# Nanobody variants against Ferrimonas YfcL

Target, the YfcL protein from Ferrimonas: MLERWDEICHQWVAEHLENGSDDEVFASGYLQGHFAVVLAGLEQQAEVSLTDLESRMEAHLEQARSELAPGDMALVQGAWAELAQRLS

Starting nanobody, numbered sequentially along the chain: QWQLVESGGGLVQAGGSLRLSCTASGFTGRIAYFAWYRQTAGNEREWVAFINFADFILYAKSVKGRFTISRDNAKNTVYLQMNSLKPEDTAVYYCATRGSGGSEEQGGRYWGQGTPVTVSS

Predicted complex (target, then binder):
């Protein structure tokens, strides 16, 4: 399951690099960084759900608010919504 | 005042190698990613390689297996090792970035001035 989520994220970022706007490249690339950290953390659990992933991602993105301008934060939140739809 | 400075371009014969560098300065937050693009006369810049703050790496199909992107966070520097160069790789190479600290700059993405690479047959 984690490997499949990682593959989905890889493809998603690649699509933005090839076809996306500057904002989409930024948002997907930044989000992937946090997604990778969350997946590494989830490897420690015997059972992993999409709810676990979503909860950890939401916590990571709230921390990101302190380092992002509001407009960039909004882009990253939108990127997470897009990726999360692909994972479900 | 974000600045990106590329270096390492030049003239090389087909089959040869070059190593490009790009150093970022003036950033006030985390650099979200570095990317290399290239541009030939009369064409738009095309993406070549990408690396983000977590070492996620992607390459364009045309360079995969020949080029290697890497970074040195202590120096805010990204590298592009270009091996097995072909005449088709002749271009001006640009690095690009967008900082995570938010920007009052328009467009969001910042570009260097470019470093020319010529690969002769």
């Amino acid at each position: 399951m984690l490997e499949r989520w990682d593959e989905i994220c890889h493809q998603w970022v690649a699509e933005h690099l090839e076809n996306g706007s500057d904002d989409e490249v930024f948002a997907s690339g930044y989000l992937q960084g946090h997604f990778a950290v969350v997946l590494a953390g989830l490897e420690q659990q015997a059972e992993v759900s999409l709810t676990d992933l979503e909860s950890r991602m939401e916590a990571h993105l709230e921390q990101a608010r302190s380092e992002l301008a509001p407009g960039d934060m909004a882009l990253v939140q939108g990127a997470w919504a897009e990726l999360a739809q692909r994972l479900s | 005042q974000w600045q990106l400075v590329e270096s390492g371009g030049g003239l090389v014969q087909a089959g040869g190698s070059l190593r490009l560098s790009c150093t970022a300065s003036g950033f006030t937050g985390r650099i979200a990613y570095f990317a290399w693009y290239r541009q030939t006369a009369g064409n738009e810049r095309e993406w070549v390689a990408f690396i983000n703050f977590a070492d996620f790496i992607l390459y364009a199909k045309s360079v995969k297996g020949r080029f290697t992107i890497s970074r040195d966070n202590a120096k805010n520097t990204v590298y592009l090792q270009m091996n097995s160069l072909k005449p088709e790789d002749t271009a001006v190479y640009y690095c690009a970035t967008r900082g995570s600290g938010g920007s009052e700059e328009q467009g969001g993405r910042y570009w260097g001035q470019g470093t020319p690479v010529t690969v002769s047959s």

All structures and binding effects described here were computed rather than measured.

## CDR3 and its neighboring loops

In step 1, the CDR3 mutation S100I was predicted to strengthen binding greatly. Serine had only grazed target Y30, E67 and L68, whereas isoleucine rested against Y30 and E67. The larger nonpolar side chain probably covered this surface better, outweighing a lost contact between binder A54 and target G33. The variant became the current lead.

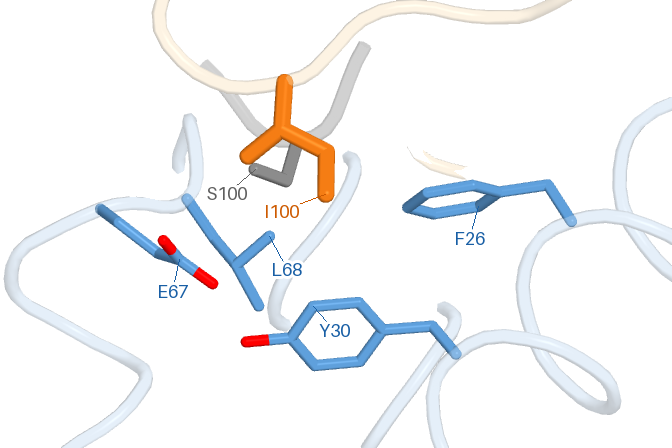
S100I is shown with the old side chain in gray, the new one in orange and target F26, Y30, E67 and L68 in blue. Dashes in these pictures mark polar contacts in a single prediction; the text goes by what most predictions agree on, which may be fewer bonds.

Step 2 introduced R109T in CDR3, and predicted affinity rose. Threonine gave up arginine's salt bridge to target D22 but stayed in contact with it. Binder W111 gained a hydrogen bond to D22, and binder I100 gained contacts with target F26 and L68, so the shorter side chain may have let its neighbors settle closer. The mutation was carried forward.

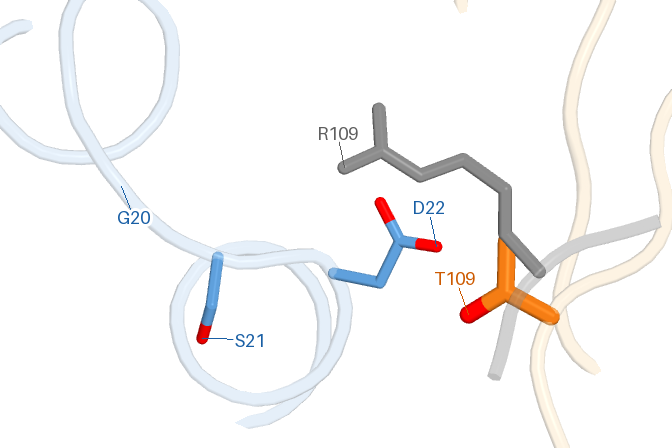
R109T is shown beside target G20, S21 and D22.

Step 3, R30Y/F56H/I100Q, spanned all three CDRs and was predicted to weaken binding sharply. Binder position 30 traded its salt bridge to target E67 for contacts with L68 and D72, including a hydrogen bond to the latter. Binder H56 left target H10, V13 and Q32 for A36, while Q100 lost the isoleucine's contacts and only brushed target A69. Hydrogen bonds from binder N52, G101 and W111 also disappeared. No single mutation could be blamed, and none was kept.

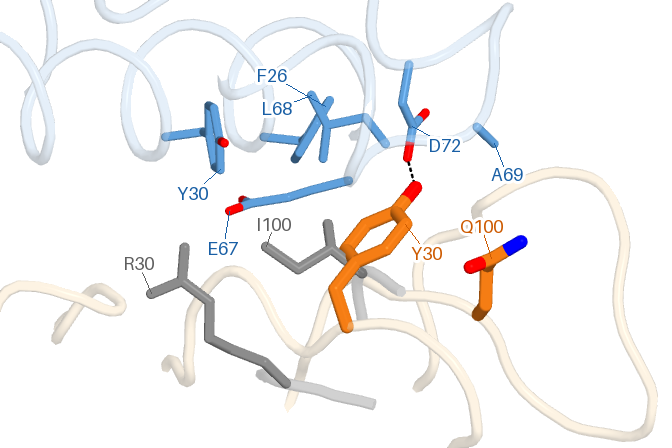
R30Y and I100Q are shown with target F26, Y30, E67, L68, A69 and D72.

## The surface around target F26

In step 4, Y33L in CDR1 left predicted affinity essentially unchanged and was not adopted. Tyrosine had touched target V25 and F26, and leucine retained only F26. The aromatic ring and its reach to V25 therefore seemed dispensable.

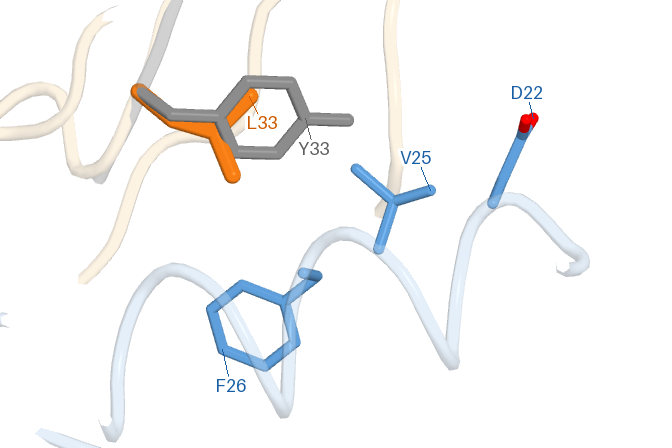
Y33L is shown near target D22, V25 and F26.

Step 5 combined CDR1 and CDR3 mutations in A32M/R98L/T109H, which was predicted to destabilize the complex severely. Binder M32 lost alanine's contact with target F26, and H109 only skimmed target D22. Binder L98 lay against target F26 and Y30 but could not replace arginine's salt bridges to D23 and D72. Several CDR2 contacts were lost as well. The missing charge pairing was a plausible cause, though this step did not isolate it, and the set was discarded.

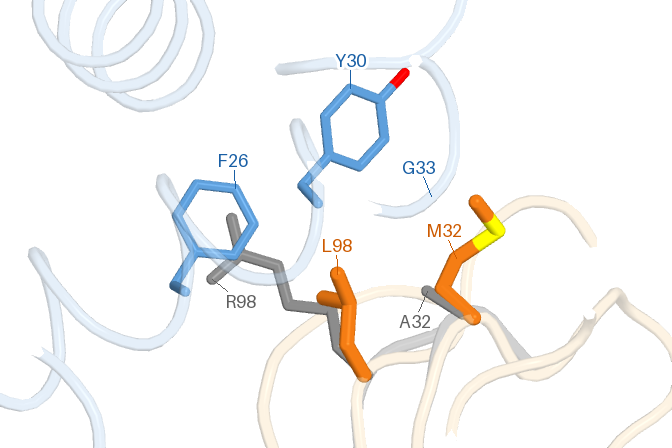
R98L and A32M are shown with target F26, Y30 and G33, with the old binder laid onto the new pose.

The CDR1 mutation A32F, in step 6, had little effect on predicted binding. Phenylalanine extended beyond target F26 to Y30 and L68, but binder I100 lost its contacts with those same residues. The two side chains appeared to compete for one patch, and the current lead kept alanine.

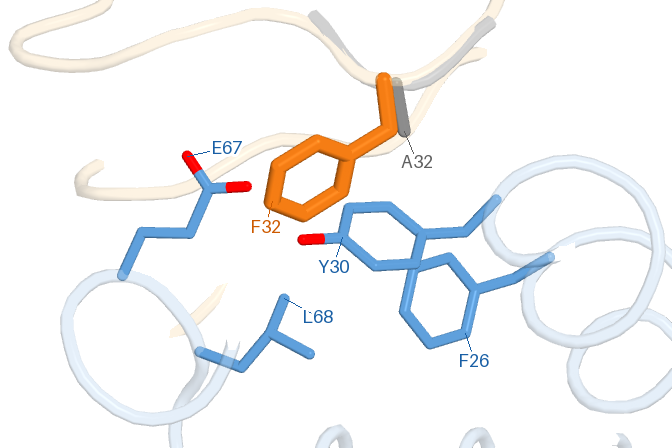
A32F is shown with target F26, Y30, E67 and L68.

## CDR2 against the target helices

Step 7, L58I, was predicted to be neutral and was not retained. Leucine had touched target H10, V13, A14 and L17, while isoleucine reached only H10 and A14. This helical face apparently tolerated either aliphatic shape.

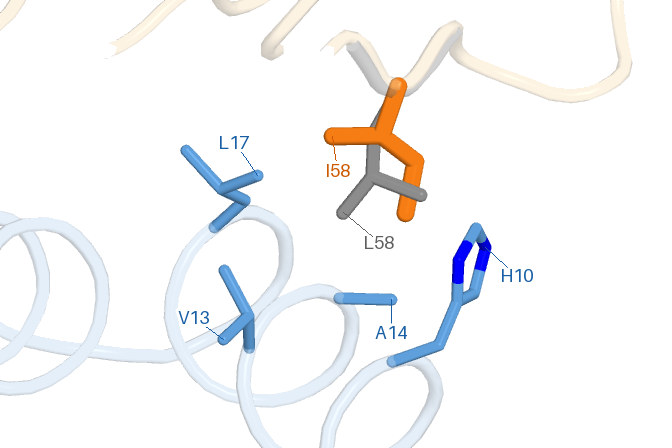
L58I is shown against target H10, V13, A14 and L17.

With F53E in step 8, predicted affinity stayed about level. The ring had covered target Y30 and G33, whereas glutamate made no lasting contact. Binder F50 moved from target G29 to V25, and CDR3 lost a contact with target F26 and a backbone hydrogen bond to E67. The contacts did not explain why these losses cost so little. The current lead was unchanged.

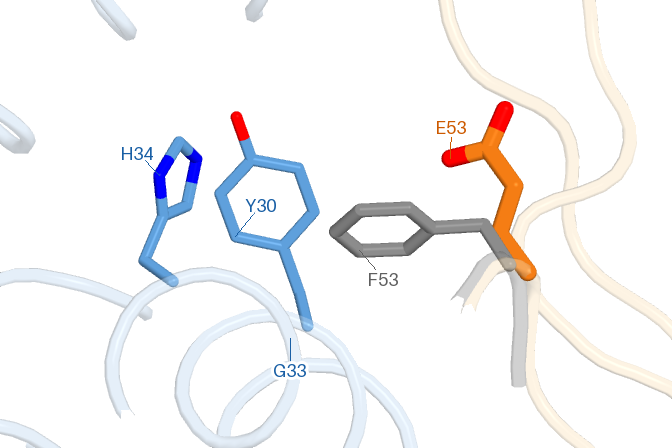
F53E is shown beside target Y30, G33 and H34.

Step 9 tested A54E, which was predicted neither to strengthen nor to weaken binding. Both residues touched target G33, and the added carboxylate found no partner, suggesting room for a longer side chain without any benefit from this one. Alanine stayed.

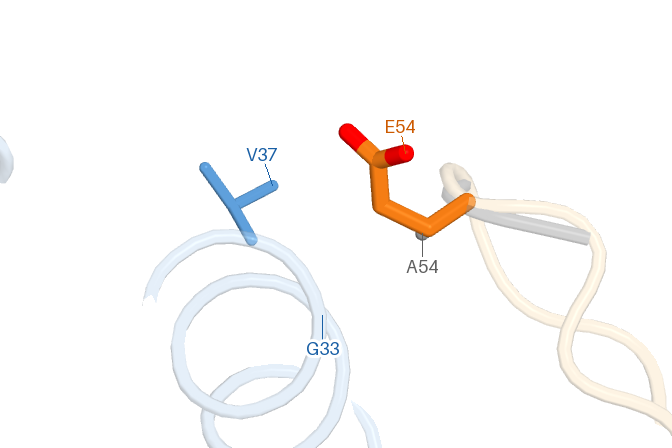
A54E is shown with target G33 and V37.

## The surface around target E67

In step 10, G101N in CDR3 made no appreciable difference to predicted stability and was set aside. Glycine's backbone had hydrogen-bonded to the backbone of target E67, a residue that asparagine hardly reached. Binder G102 took over the bond, which may have compensated, although I100 slipped off target F26.

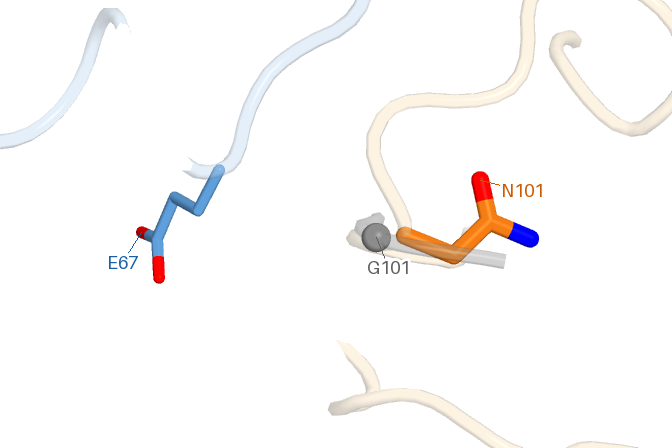
G101N is shown next to target E67.

Predicted affinity fell with the CDR3 mutation I100N in step 11. Asparagine kept contact with target E67 but lost F26, Y30 and L68, and the backbone bond from binder G101 to E67 vanished. As with serine and glutamine, a polar side chain seemed poorly matched to this largely nonpolar patch. Isoleucine was retained.

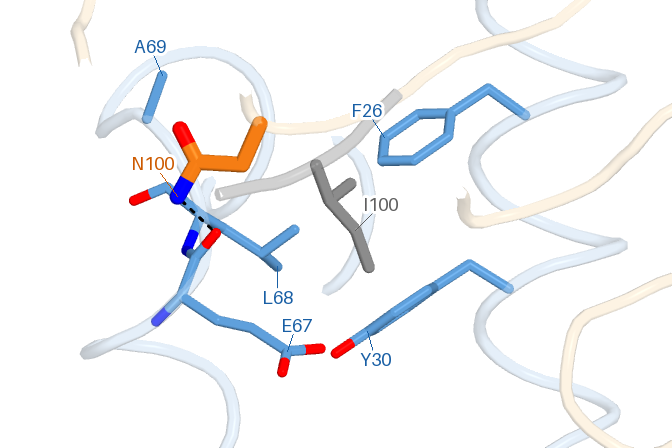
I100N is shown with target F26, Y30, E67, L68 and A69.

Step 12, R30K in CDR1, left predicted binding much as it was and was not carried forward. Lysine preserved arginine's salt bridge to target E67, suggesting that either positive side chain could serve.

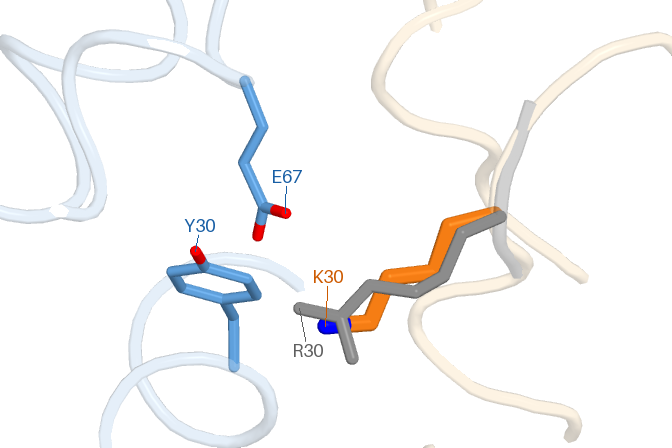
R30K is shown near target Y30 and E67.

## Contacts across the three CDRs

In step 13, F50T in CDR2 was predicted to weaken binding greatly and was dropped. Phenylalanine had spanned target L17 and G29, while threonine reached only L17. The G29 contact had also disappeared in step 8 without penalty, so the loss of a large hydrophobic side chain was the likelier cause.

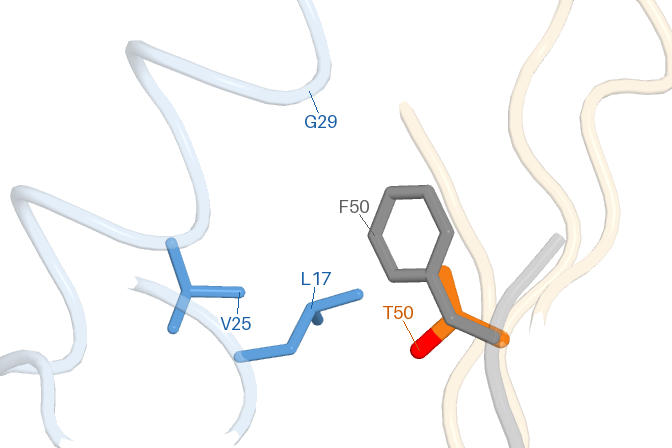
F50T is shown with target L17, V25 and G29.

Step 14, F53Y/F56L/G101V in CDR2 and CDR3, was predicted to stabilize the complex. Binder Y53 kept the ring contacts with target Y30 and G33 and added hydrogen bonds to the backbone of Y30 and H34. Binder L56 preserved the contacts with target H10, V13 and Q32. In CDR3, V101 and G102 formed backbone bonds with target A69 and E67, respectively, and binder E104 met A69.

Meanwhile, binder F50 exchanged target G29 for V13, and I100 lost target F26 and L68. The added hydrogen bonds may explain the gain, but no mutation was tested alone. All three entered the current lead.

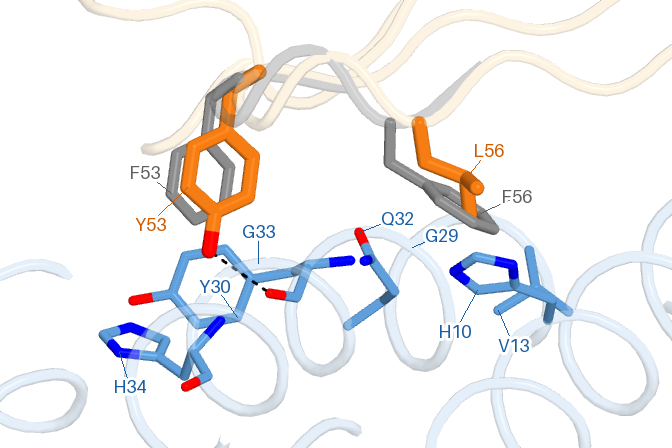
F53Y and F56L are shown with target H10, V13, Y30, Q32, G33 and H34.

Step 15 made the single CDR3 mutation R98L, and predicted affinity fell steeply. Arginine had formed salt bridges to target D23 and D72 while lying against F26. The leucine variant could not be placed reliably on the target, so its contacts were unknown. Together with step 5, this suggested that the acidic pair needed a positive partner. Arginine was kept.

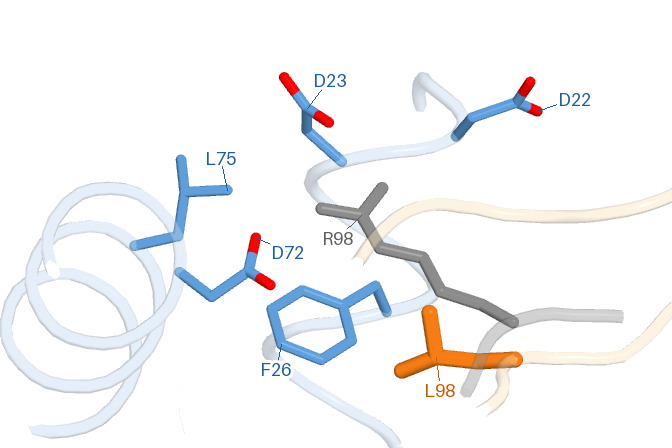
R98L is shown with target D22, D23, F26, D72 and L75.

In step 16, A32Q/Y33S/N52W in CDR1 and CDR2 was predicted to destabilize the complex markedly. Binder Q32 touched target F26 and L68, but S33 lost tyrosine's contacts with target V25 and F26. Binder W52 leaned on target F26, G29 and Y30, replacing asparagine's hydrogen bonds to target Q32 and the G29 backbone. The nanobody shifted, and its W47, F50 and Y53 each lost an interaction. Tryptophan's bulk may have forced the move, though the mutations were not separated. The set was rejected.

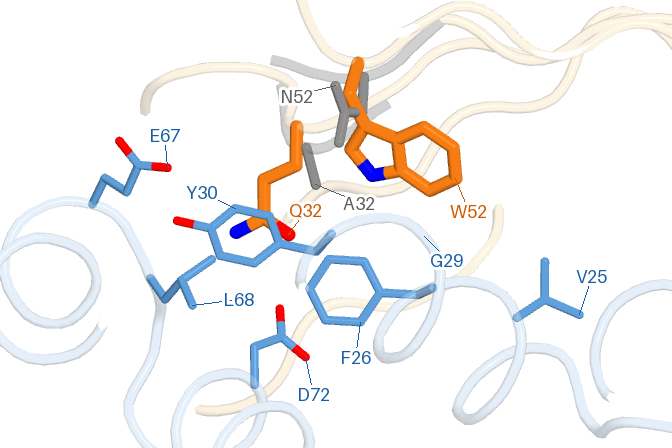
N52W and A32Q are shown with target F26, G29, Y30 and L68, with the old binder laid onto the new pose.

## The whole interface

The best design came from step 14 and carried F53Y/F56L/S100I/G101V/R109T. It was predicted to bind far more strongly than the starting nanobody, with a confidently modelled interface.

Final nanobody: QWQLVESGGGLVQAGGSLRLSCTASGFTGRIAYFAWYRQTAGNEREWVAFINYADLILYAKSVKGRFTISRDNAKNTVYLQMNSLKPEDTAVYYCATRGIVGSEEQGGTYWGQGTPVTVSS

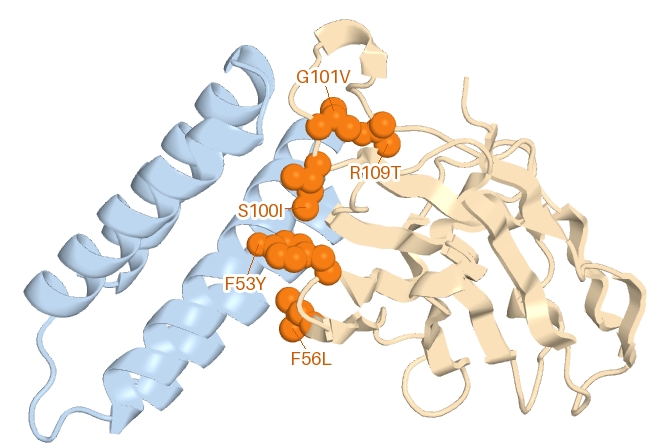
The final complex is shown with the target in pale blue, the binder in pale orange and the side chains that differ from the start as orange spheres.

The predictions most clearly favored three binder features: arginine at 98 between target D23 and D72, a nonpolar side chain such as isoleucine at 100 against target Y30, and a large hydrophobic ring at 50 beside target L17. Near target D22, they preferred threonine to arginine at binder position 109. The best design also kept a positive residue at 30 facing target E67, a hydrogen-bonding asparagine at 52, and nonpolar residues at 56 and 58 along the target's H10 to L17 helix, although the need for each was not isolated. Binder Y53 and V101 were favored as part of a combination with L56.

Single substitutions at binder positions 32, 33, 54 and 58 changed little. The predictions argued against removing the charge at 98, placing a polar residue at 100 or shrinking 50 to a small polar side chain, and, less certainly, against a bulky residue at 52.